Q: Which surface of the target does this binder cover?

A: The target is endoribonuclease YbeY from Basilea psittacipulmonis. The 82-residue minibinder lays its first strand along an exposed target strand and reaches the neighbouring helices, a surface mixing hydrophobic side chains with arginines. All structures and outcomes here are computed rather than measured, so real binding may differ.

Q: The target sequence is: MNSSSDQAFSRQKLRAYFGQLWKQIHQILDLDCQGIRIGLCLVDEKEGQAYNQSYRQKNYATNILTFEYGKDEHQVIQTDMILCMPVLRKEAKEQHKTFEQHTVHLLLHGLLHALGFDHLDEEQAQEMESLEVEILNSMGYPNPYE

The starting binder, our first baseline, is: MEEEVDKALPSLFNGDELDENVVAIPFGLELDEDGEPVEEFVIVARREDGKIKLTVYEEEYEDEEIEEEIEERKARLLELLQ

Computed backbone of the complex, before any changes:
Amino acid sequence: MNSSSDQAFSRQKLRAYFGQLWKQIHQILDLDCQGIRIGLCLVDEKEGQAYNQSYRQKNYATNILTFEYGKDEHQVIQTDMILCMPVLRKEAKEQHKTFEQHTVHLLLHGLLHALGFDHLDEEQAQEMESLEVEILNSMGYPNPYE
Amino acid sequence: MEEEVDKALPSLFNGDELDENVVAIPFGLELDEDGEPVEEFVIVARREDGKIKLTVYEEEYEDEEIEEEIEERKARLLELLQ
Repeated sequence: MNSSSDQAFSRQKLRAYFGQLWKQIHQILDLDCQGIRIGLCLVDEKEGQAYNQSYRQKNYATNILTFEYGKDEHQVIQTDMILCMPVLRKEAKEQHKTFEQHTVHLLLHGLLHALGFDHLDEEQAQEMESLEVEILNSMGYPNPYE
Repeated sequence: MEEEVDKALPSLFNGDELDENVVAIPFGLELDEDGEPVEEFVIVARREDGKIKLTVYEEEYEDEEIEEEIEERKARLLELLQ
């Protein structure tokens, strides 16, 4: 019997999402790396708030925090991401997105941060959002900004 | 590893609330340039008696390089969770 909910991760789903995203990123960008090592930490709202306060000096949980460590000696990019599951589920419901749509977008968002993209001003935000839309559309997902 | 992890950690993977003692579930994944998985592991962090206890699960891989990566991630996780 299938016991998984539509709003849950499995290791197989996470592996597939990251694999497909990374492949699409390579097809659109000319990356100079051998691969990526991803540490994804799933946390509840209490731990997510504690991390956000510790590293962002804010007293609320956020959907994802990304840490960029660059490439190692084998040319493999290193990143850690902290994903607050209750915030993710709440946002998907509020934005009328499926859990999968919202999840895949946020994982892509984290991967682009690991590659050095950012959204600190309007030009950076437009560049990053355009790339996100292009990659998500190539995977059959709608534009998350519409 | 797969059966044991799935049985022990349904709350995060199945949308349930976390077990009150499980505070984090680090999932490690390395992909090659084609998006194919090279390695995977899971660490479960529990708060027991005021301390963080880490249990590591790794898929079909016995490699010193993987052990070093796991130890690095455990150290970073301990700094985060204090």

What does p.Phe27Val/p.Glu30Tyr/p.Glu40Asp do to the binder?

A: Predicted affinity is about unchanged, so the baseline stays. Binder Phe27 rests against target Arg11, Leu14 and Leu40, whereas valine only grazes the surface. Asp40 loses the salt bridges to target Arg11 and Arg15, and Tyr30 trades one with target Arg37 for contact with Val76. The binder shifts and its Arg47 pairs with target Glu47, perhaps compensating.

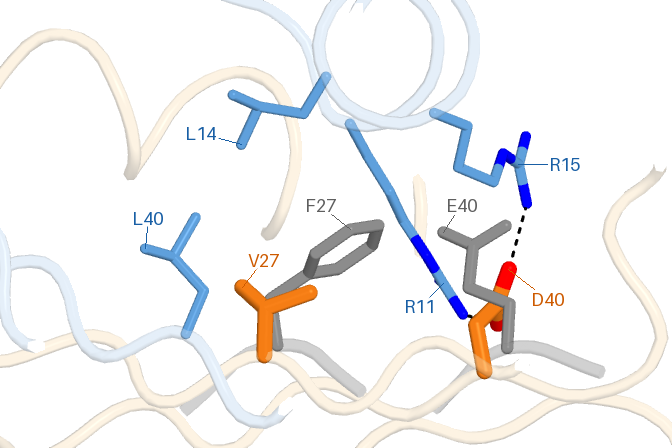
Replacements p.Phe27Val/p.Glu40Asp, with old side chains gray, new ones orange, and target Arg11, Leu14, Arg15 and Leu40 blue. These views use one predicted model apiece and draw its polar contacts as dashes; the text counts only contacts that most of the models share.

Q: What about p.Asp6Tyr/p.Leu12Tyr/p.Gly15Glu?

A: The predicted effect is neutral. The tyrosines give up a salt bridge to target Arg11 and packing against Leu42, while binder Glu15 gains contact with target Phe9.

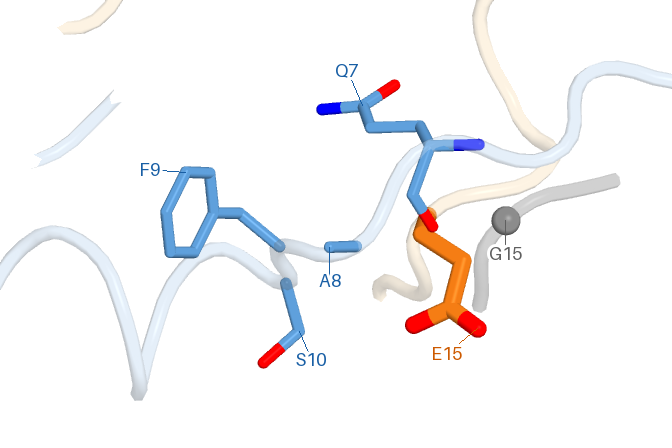
Replacement p.Gly15Glu near target Ala8 and Phe9, with the old binder overlaid on the new pose.

Q: And p.Phe27His alone?

A: Predicted affinity holds steady. Histidine keeps the packing against target Arg11, Leu14 and Leu40 and the backbone hydrogen bond, suggesting that another flat ring can serve here.

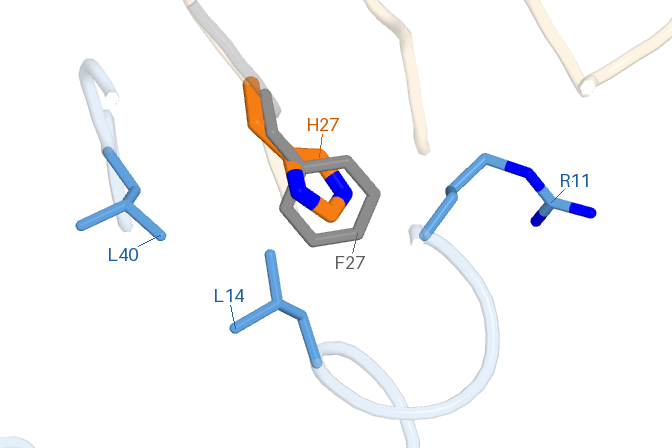
Replacement p.Phe27His beside target Arg11, Leu14 and Leu40.

Q: What happens with p.Arg76Tyr?

A: The predicted effect is neutral. The binder's second helix exchanges a salt bridge with target Asp80 for a hydrogen bond to target Tyr55.

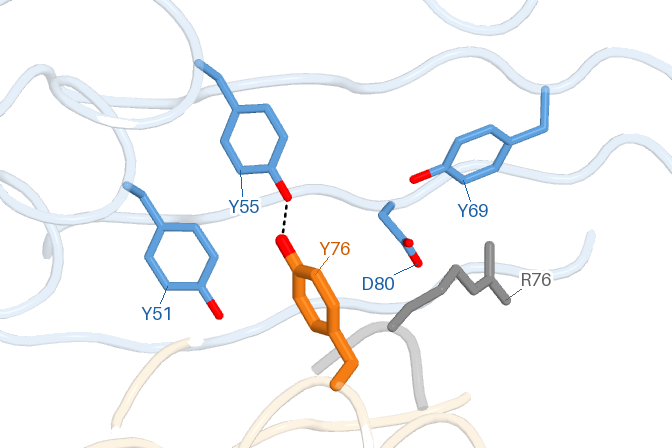
Replacement p.Arg76Tyr with target Tyr55 and Asp80.

Q: How does p.Ile25Val/p.Glu69Leu/p.Arg73Lys fare?

A: Predicted affinity stays level. Valine preserves the backbone bond to target Leu42, and lysine the salt bridge to Asp80. Leucine still touches target Arg37 without pairing with its charge, so that pairing seems dispensable.

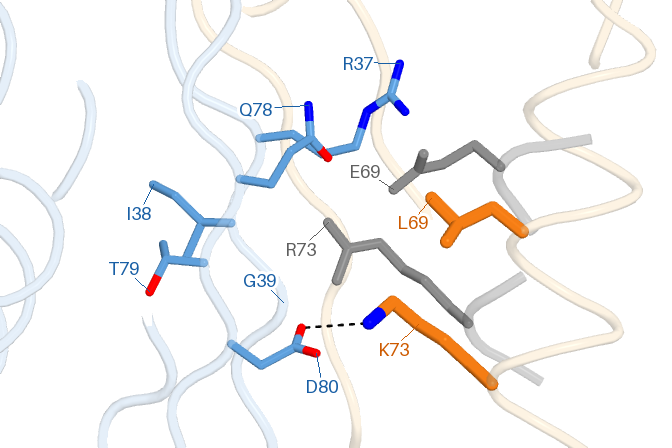
Replacements p.Glu69Leu/p.Arg73Lys near target Arg37 and Asp80.

Q: What comes of p.Leu31Met/p.Leu77Arg/p.Leu80Phe?

A: Predicted affinity falls sharply, and the binder cannot be placed reliably. In the baseline, Leu31 nestles among target Phe18, Gly19, Trp22 and Ile36, while Leu77 and Leu80 lie near target Tyr51. Either patch may be disrupted, but no single replacement can be blamed.

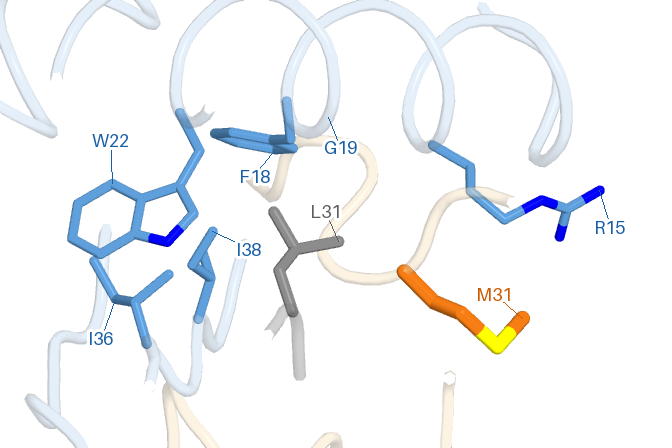
Replacement p.Leu31Met, overlaid on the earlier pose, among target Phe18, Trp22 and Ile36.

Q: And p.Phe27Asp/p.Leu29Ile?

A: The predicted effect is strongly negative, leaving no trustworthy pose. The original strand residues cover target Leu14, Phe18 and Leu40. Burying a charge there is probably costly, and isoleucine's different branching may also fit poorly.

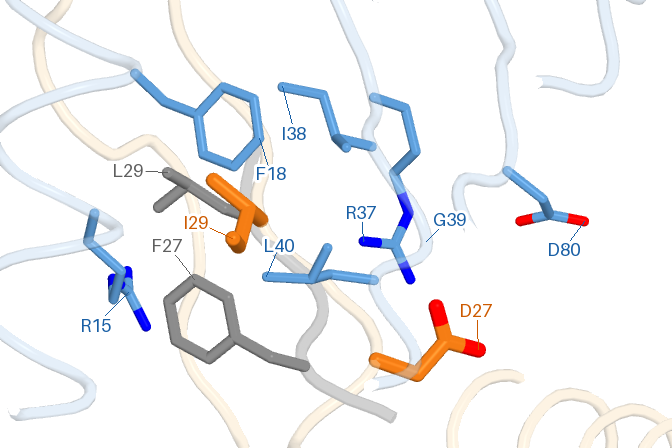
Replacements p.Phe27Asp/p.Leu29Ile with target Arg15, Phe18 and Leu40.

Q: What does the round with p.Gly15Lys/p.Glu30Tyr show?

A: There is little change in predicted affinity. Binder Lys15, in a loop, finds no stable partner. Tyr30 lies against target Gly35, Arg37 and Val76, possibly offsetting its lost salt bridge.

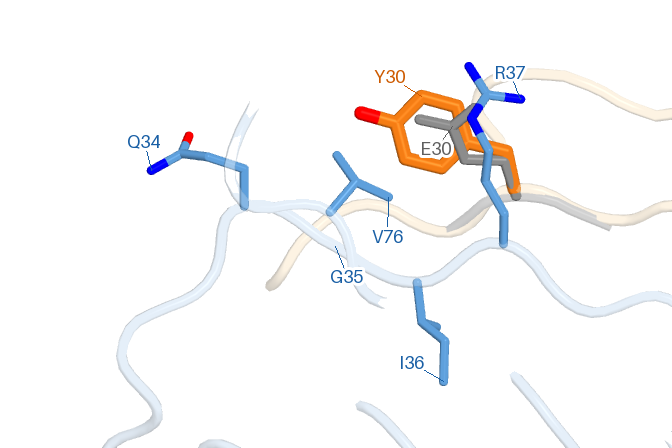
Replacement p.Glu30Tyr beside target Gly35, Arg37 and Val76.

Q: What about p.Arg73Lys by itself?

A: The predicted effect is neutral. Either positive side chain forms the salt bridge to target Asp80.

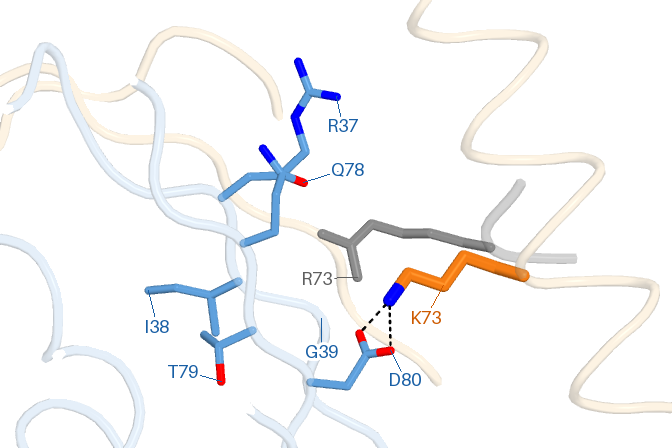
Replacement p.Arg73Lys near target Arg37 and Asp80.

Q: How about p.Met1Gln/p.Val42Lys?

A: Predicted affinity falls steeply, and the binder's placement becomes uncertain. Its Met1 has no lasting contact, but its Val42, on the second strand, touches target Arg11. Repulsion between lysine and that arginine is a plausible cause.

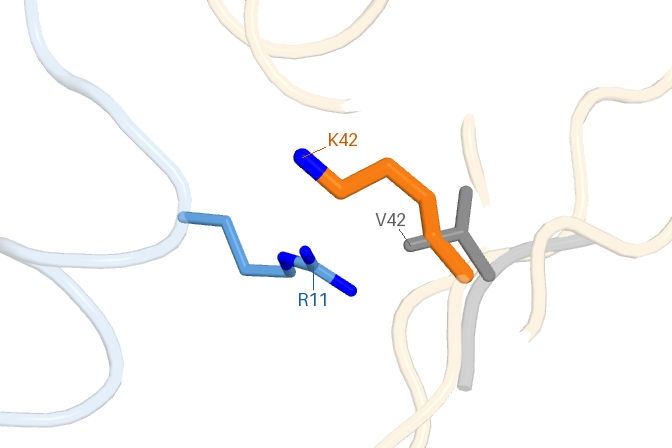
Replacement p.Val42Lys beside target Arg11.

Q: What follows from p.Ile25Gly/p.Glu30Tyr?

A: A large negative effect is predicted, with no dependable pose. Binder Tyr30 is tolerated in earlier rounds, which casts suspicion on glycine. Isoleucine and valine at position 25 both favor a strand and bond to the backbone of target Leu42; flexible glycine may loosen that pairing.

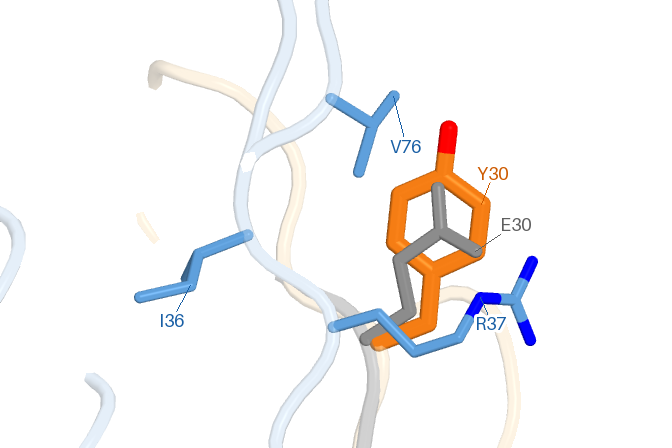
Replacement p.Glu30Tyr with target Ile36, Arg37 and Val76.

Q: And p.Glu40Gln/p.Glu65Gly?

A: Predicted affinity is much the same. Glutamine forfeits the salt bridges to target Arg11 and Arg15 but hydrogen-bonds to Arg15 and lies against it. Binder position 65 has no steady contact either way.

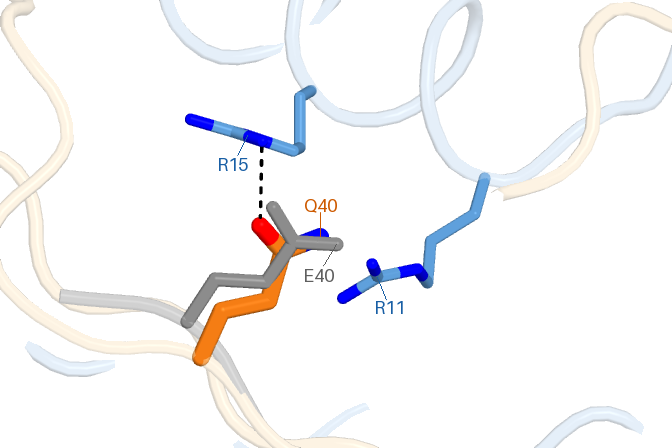
Replacement p.Glu40Gln near target Arg11 and Arg15.

Q: What does p.Leu29His/p.Glu30Gln do?

A: Predicted affinity falls a long way, and no reliable pose emerges. Binder Leu29 normally sits against target Arg15 and Phe18, where polar histidine may fit badly. Since position 30 tolerates losing its charge, position 29 is the likelier cause.

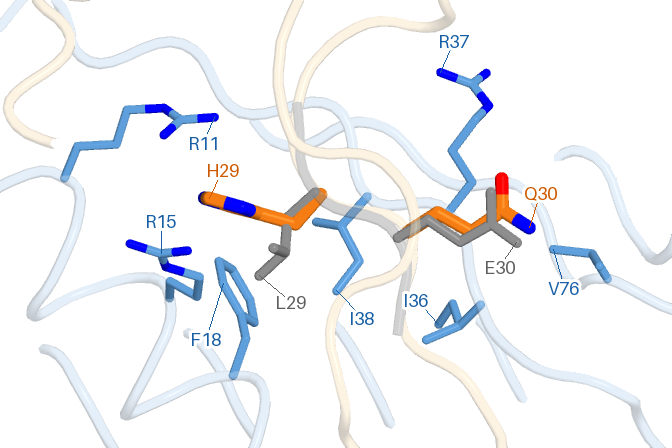
Replacements p.Leu29His/p.Glu30Gln with target Arg15, Phe18 and Arg37.

Q: How does p.Pro10Ala/p.Leu12Phe compare with the baseline, still the starting design?

A: Predicted affinity rises, and this becomes the baseline. Where leucine touches target Leu42, binder Phe12 also reaches target Met85 and makes a backbone hydrogen bond to Arg89. Binder Phe13 gains contact with target Phe99. Alanine has no steady partner, but removing proline may stabilize the first helix, so either replacement could contribute.

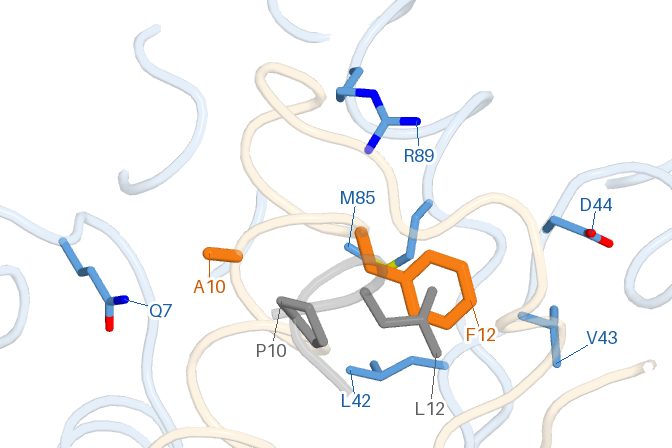
Replacements p.Pro10Ala/p.Leu12Phe near target Leu42, Met85 and Arg89.

Q: What about p.Phe27Tyr?

A: The predicted effect is positive, and tyrosine is carried forward. The ring keeps target Leu14, Phe18 and Leu40 but leaves Arg11, which gains packing and a salt bridge from binder Asp6. The hydroxyl shows no hydrogen bond to the target, so the benefit may be indirect.

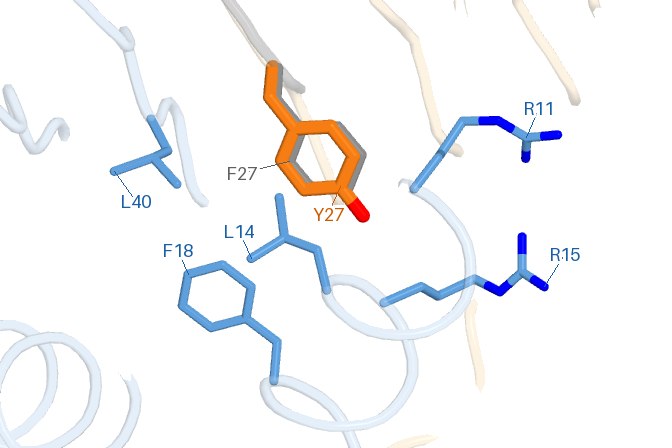
Replacement p.Phe27Tyr among target Arg11, Leu14, Phe18 and Leu40.

Q: And p.Phe13Ile/p.Pro26Gln?

A: Predicted affinity rises, and both join the baseline. Isoleucine covers less than phenylalanine but retains target Phe9, Leu42 and Phe99. Glutamine keeps proline's contact with target Cys41 and adds a hydrogen bond to the backbone of Leu40. It may also suit a strand better, though the two replacements' contributions cannot be separated.

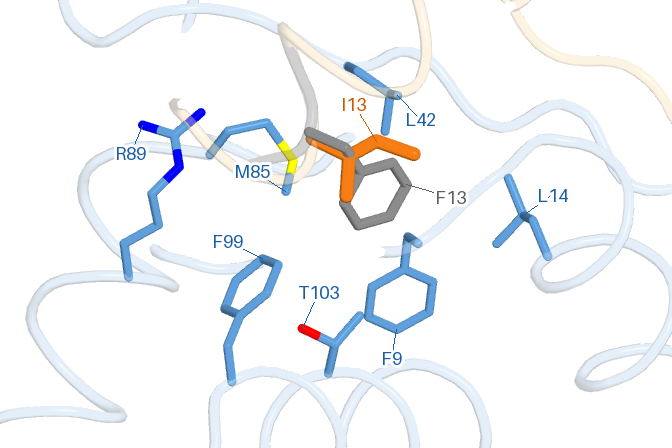
Replacement p.Phe13Ile beside target Phe9, Leu42 and Phe99.

Q: What happens with p.Ile13Val/p.Glu33Thr/p.Glu69Lys?

A: The predicted effect is negative, so the baseline stands. Lysine puts a positive charge beside target Arg37 in place of a salt bridge. Valine loses target Leu42, and threonine loses the backbone bond to target Gln34. Any of these could matter.

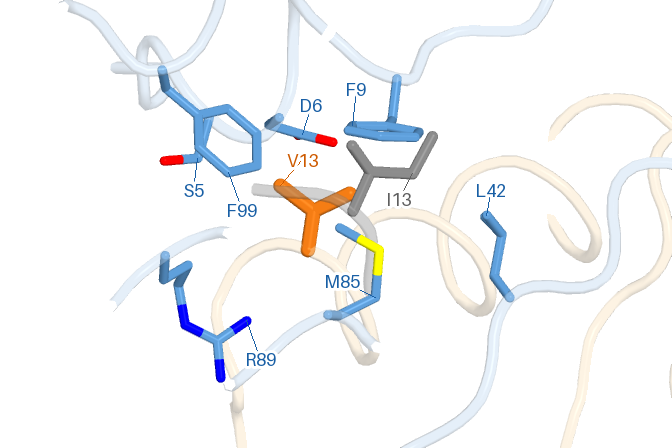
Replacement p.Ile13Val with target Phe9, Leu42, Met85 and Phe99.

Q: How does p.Ala24Ile/p.Asp32Ala/p.Arg73Tyr fare?

A: Predicted affinity rises, making this the baseline. Binder Ile24 reaches target Cys41, Val43 and Glu47, apparently filling space that alanine leaves open. Tyr73 replaces a salt bridge with hydrogen bonds to target Arg37 and Asp80. Binder Ala32 keeps its backbone bond to target Trp22. The gain belongs to the combination.

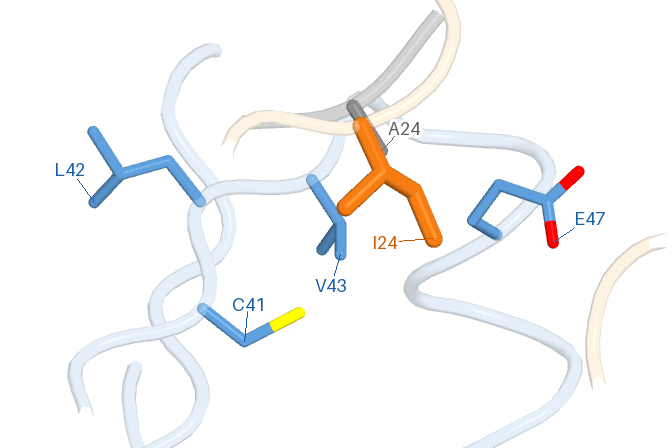
Replacement p.Ala24Ile near target Cys41, Val43 and Glu47.

Q: And p.Phe12Tyr/p.Tyr27Phe?

A: Predicted affinity falls, and neither is kept. Binder Tyr12 retains its packing but loses the backbone bond to target Arg89. Binder Phe27 returns to target Arg11, while binder Asp6 loses its hold there. This mirrors the earlier gain from Tyr27, although position 12 may contribute too.

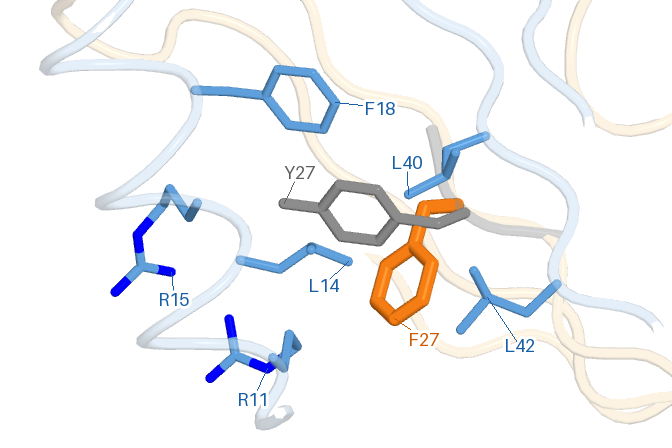
Replacement p.Tyr27Phe among target Arg11, Leu14, Phe18 and Leu40.

Q: Which design comes out best overall?

A: The one carrying p.Pro10Ala/p.Leu12Phe/p.Phe13Ile/p.Ala24Ile/p.Pro26Gln/p.Phe27Tyr/p.Asp32Ala/p.Arg73Tyr. Its predicted affinity is far above the starting binder's, and its interface is modelled with confidence.

Its sequence is: MEEEVDKALASFINGDELDENVVIIQYGLELAEDGEPVEEFVIVARREDGKIKLTVYEEEYEDEEIEEEIEEYKARLLELLQ

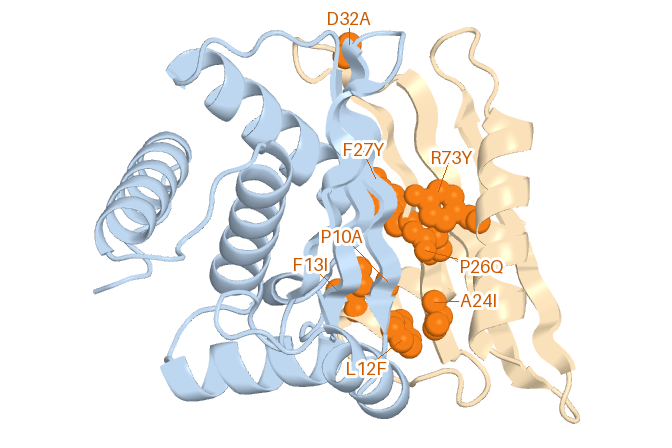
The whole final complex, with the target pale blue, the binder pale orange and the changed side chains as orange spheres.

Q: So what does this target want from a binder?

A: The predictions favor a binder strand, spanning positions 24 to 32, that pairs with the target's backbone from Ile36 to Leu42 and covers the adjacent hydrophobic surface. Tyrosine at binder position 27 has the clearest support, being the only gain from a lone replacement. Leucines at 29 and 31 look worth keeping, though neither is changed alone.

Around that strand, the favored combinations give the binder hydrophobic Phe12 and Ile13 near target Leu42 and Met85, a bulkier Ile24, and hydrogen-bonding Gln26 and Tyr73. Acidic binder residues at 2, 6, 40 and 69 meet the target's arginines, although neutral side chains are tolerated at 6, 40 and 69 in the starting design.

The predictions appear to disfavor lysine at binder position 42 or 69, facing those arginines, along with aspartate at 27, glycine at 25, and histidine or isoleucine at 29. Each of these warnings is inferred from a round with several replacements.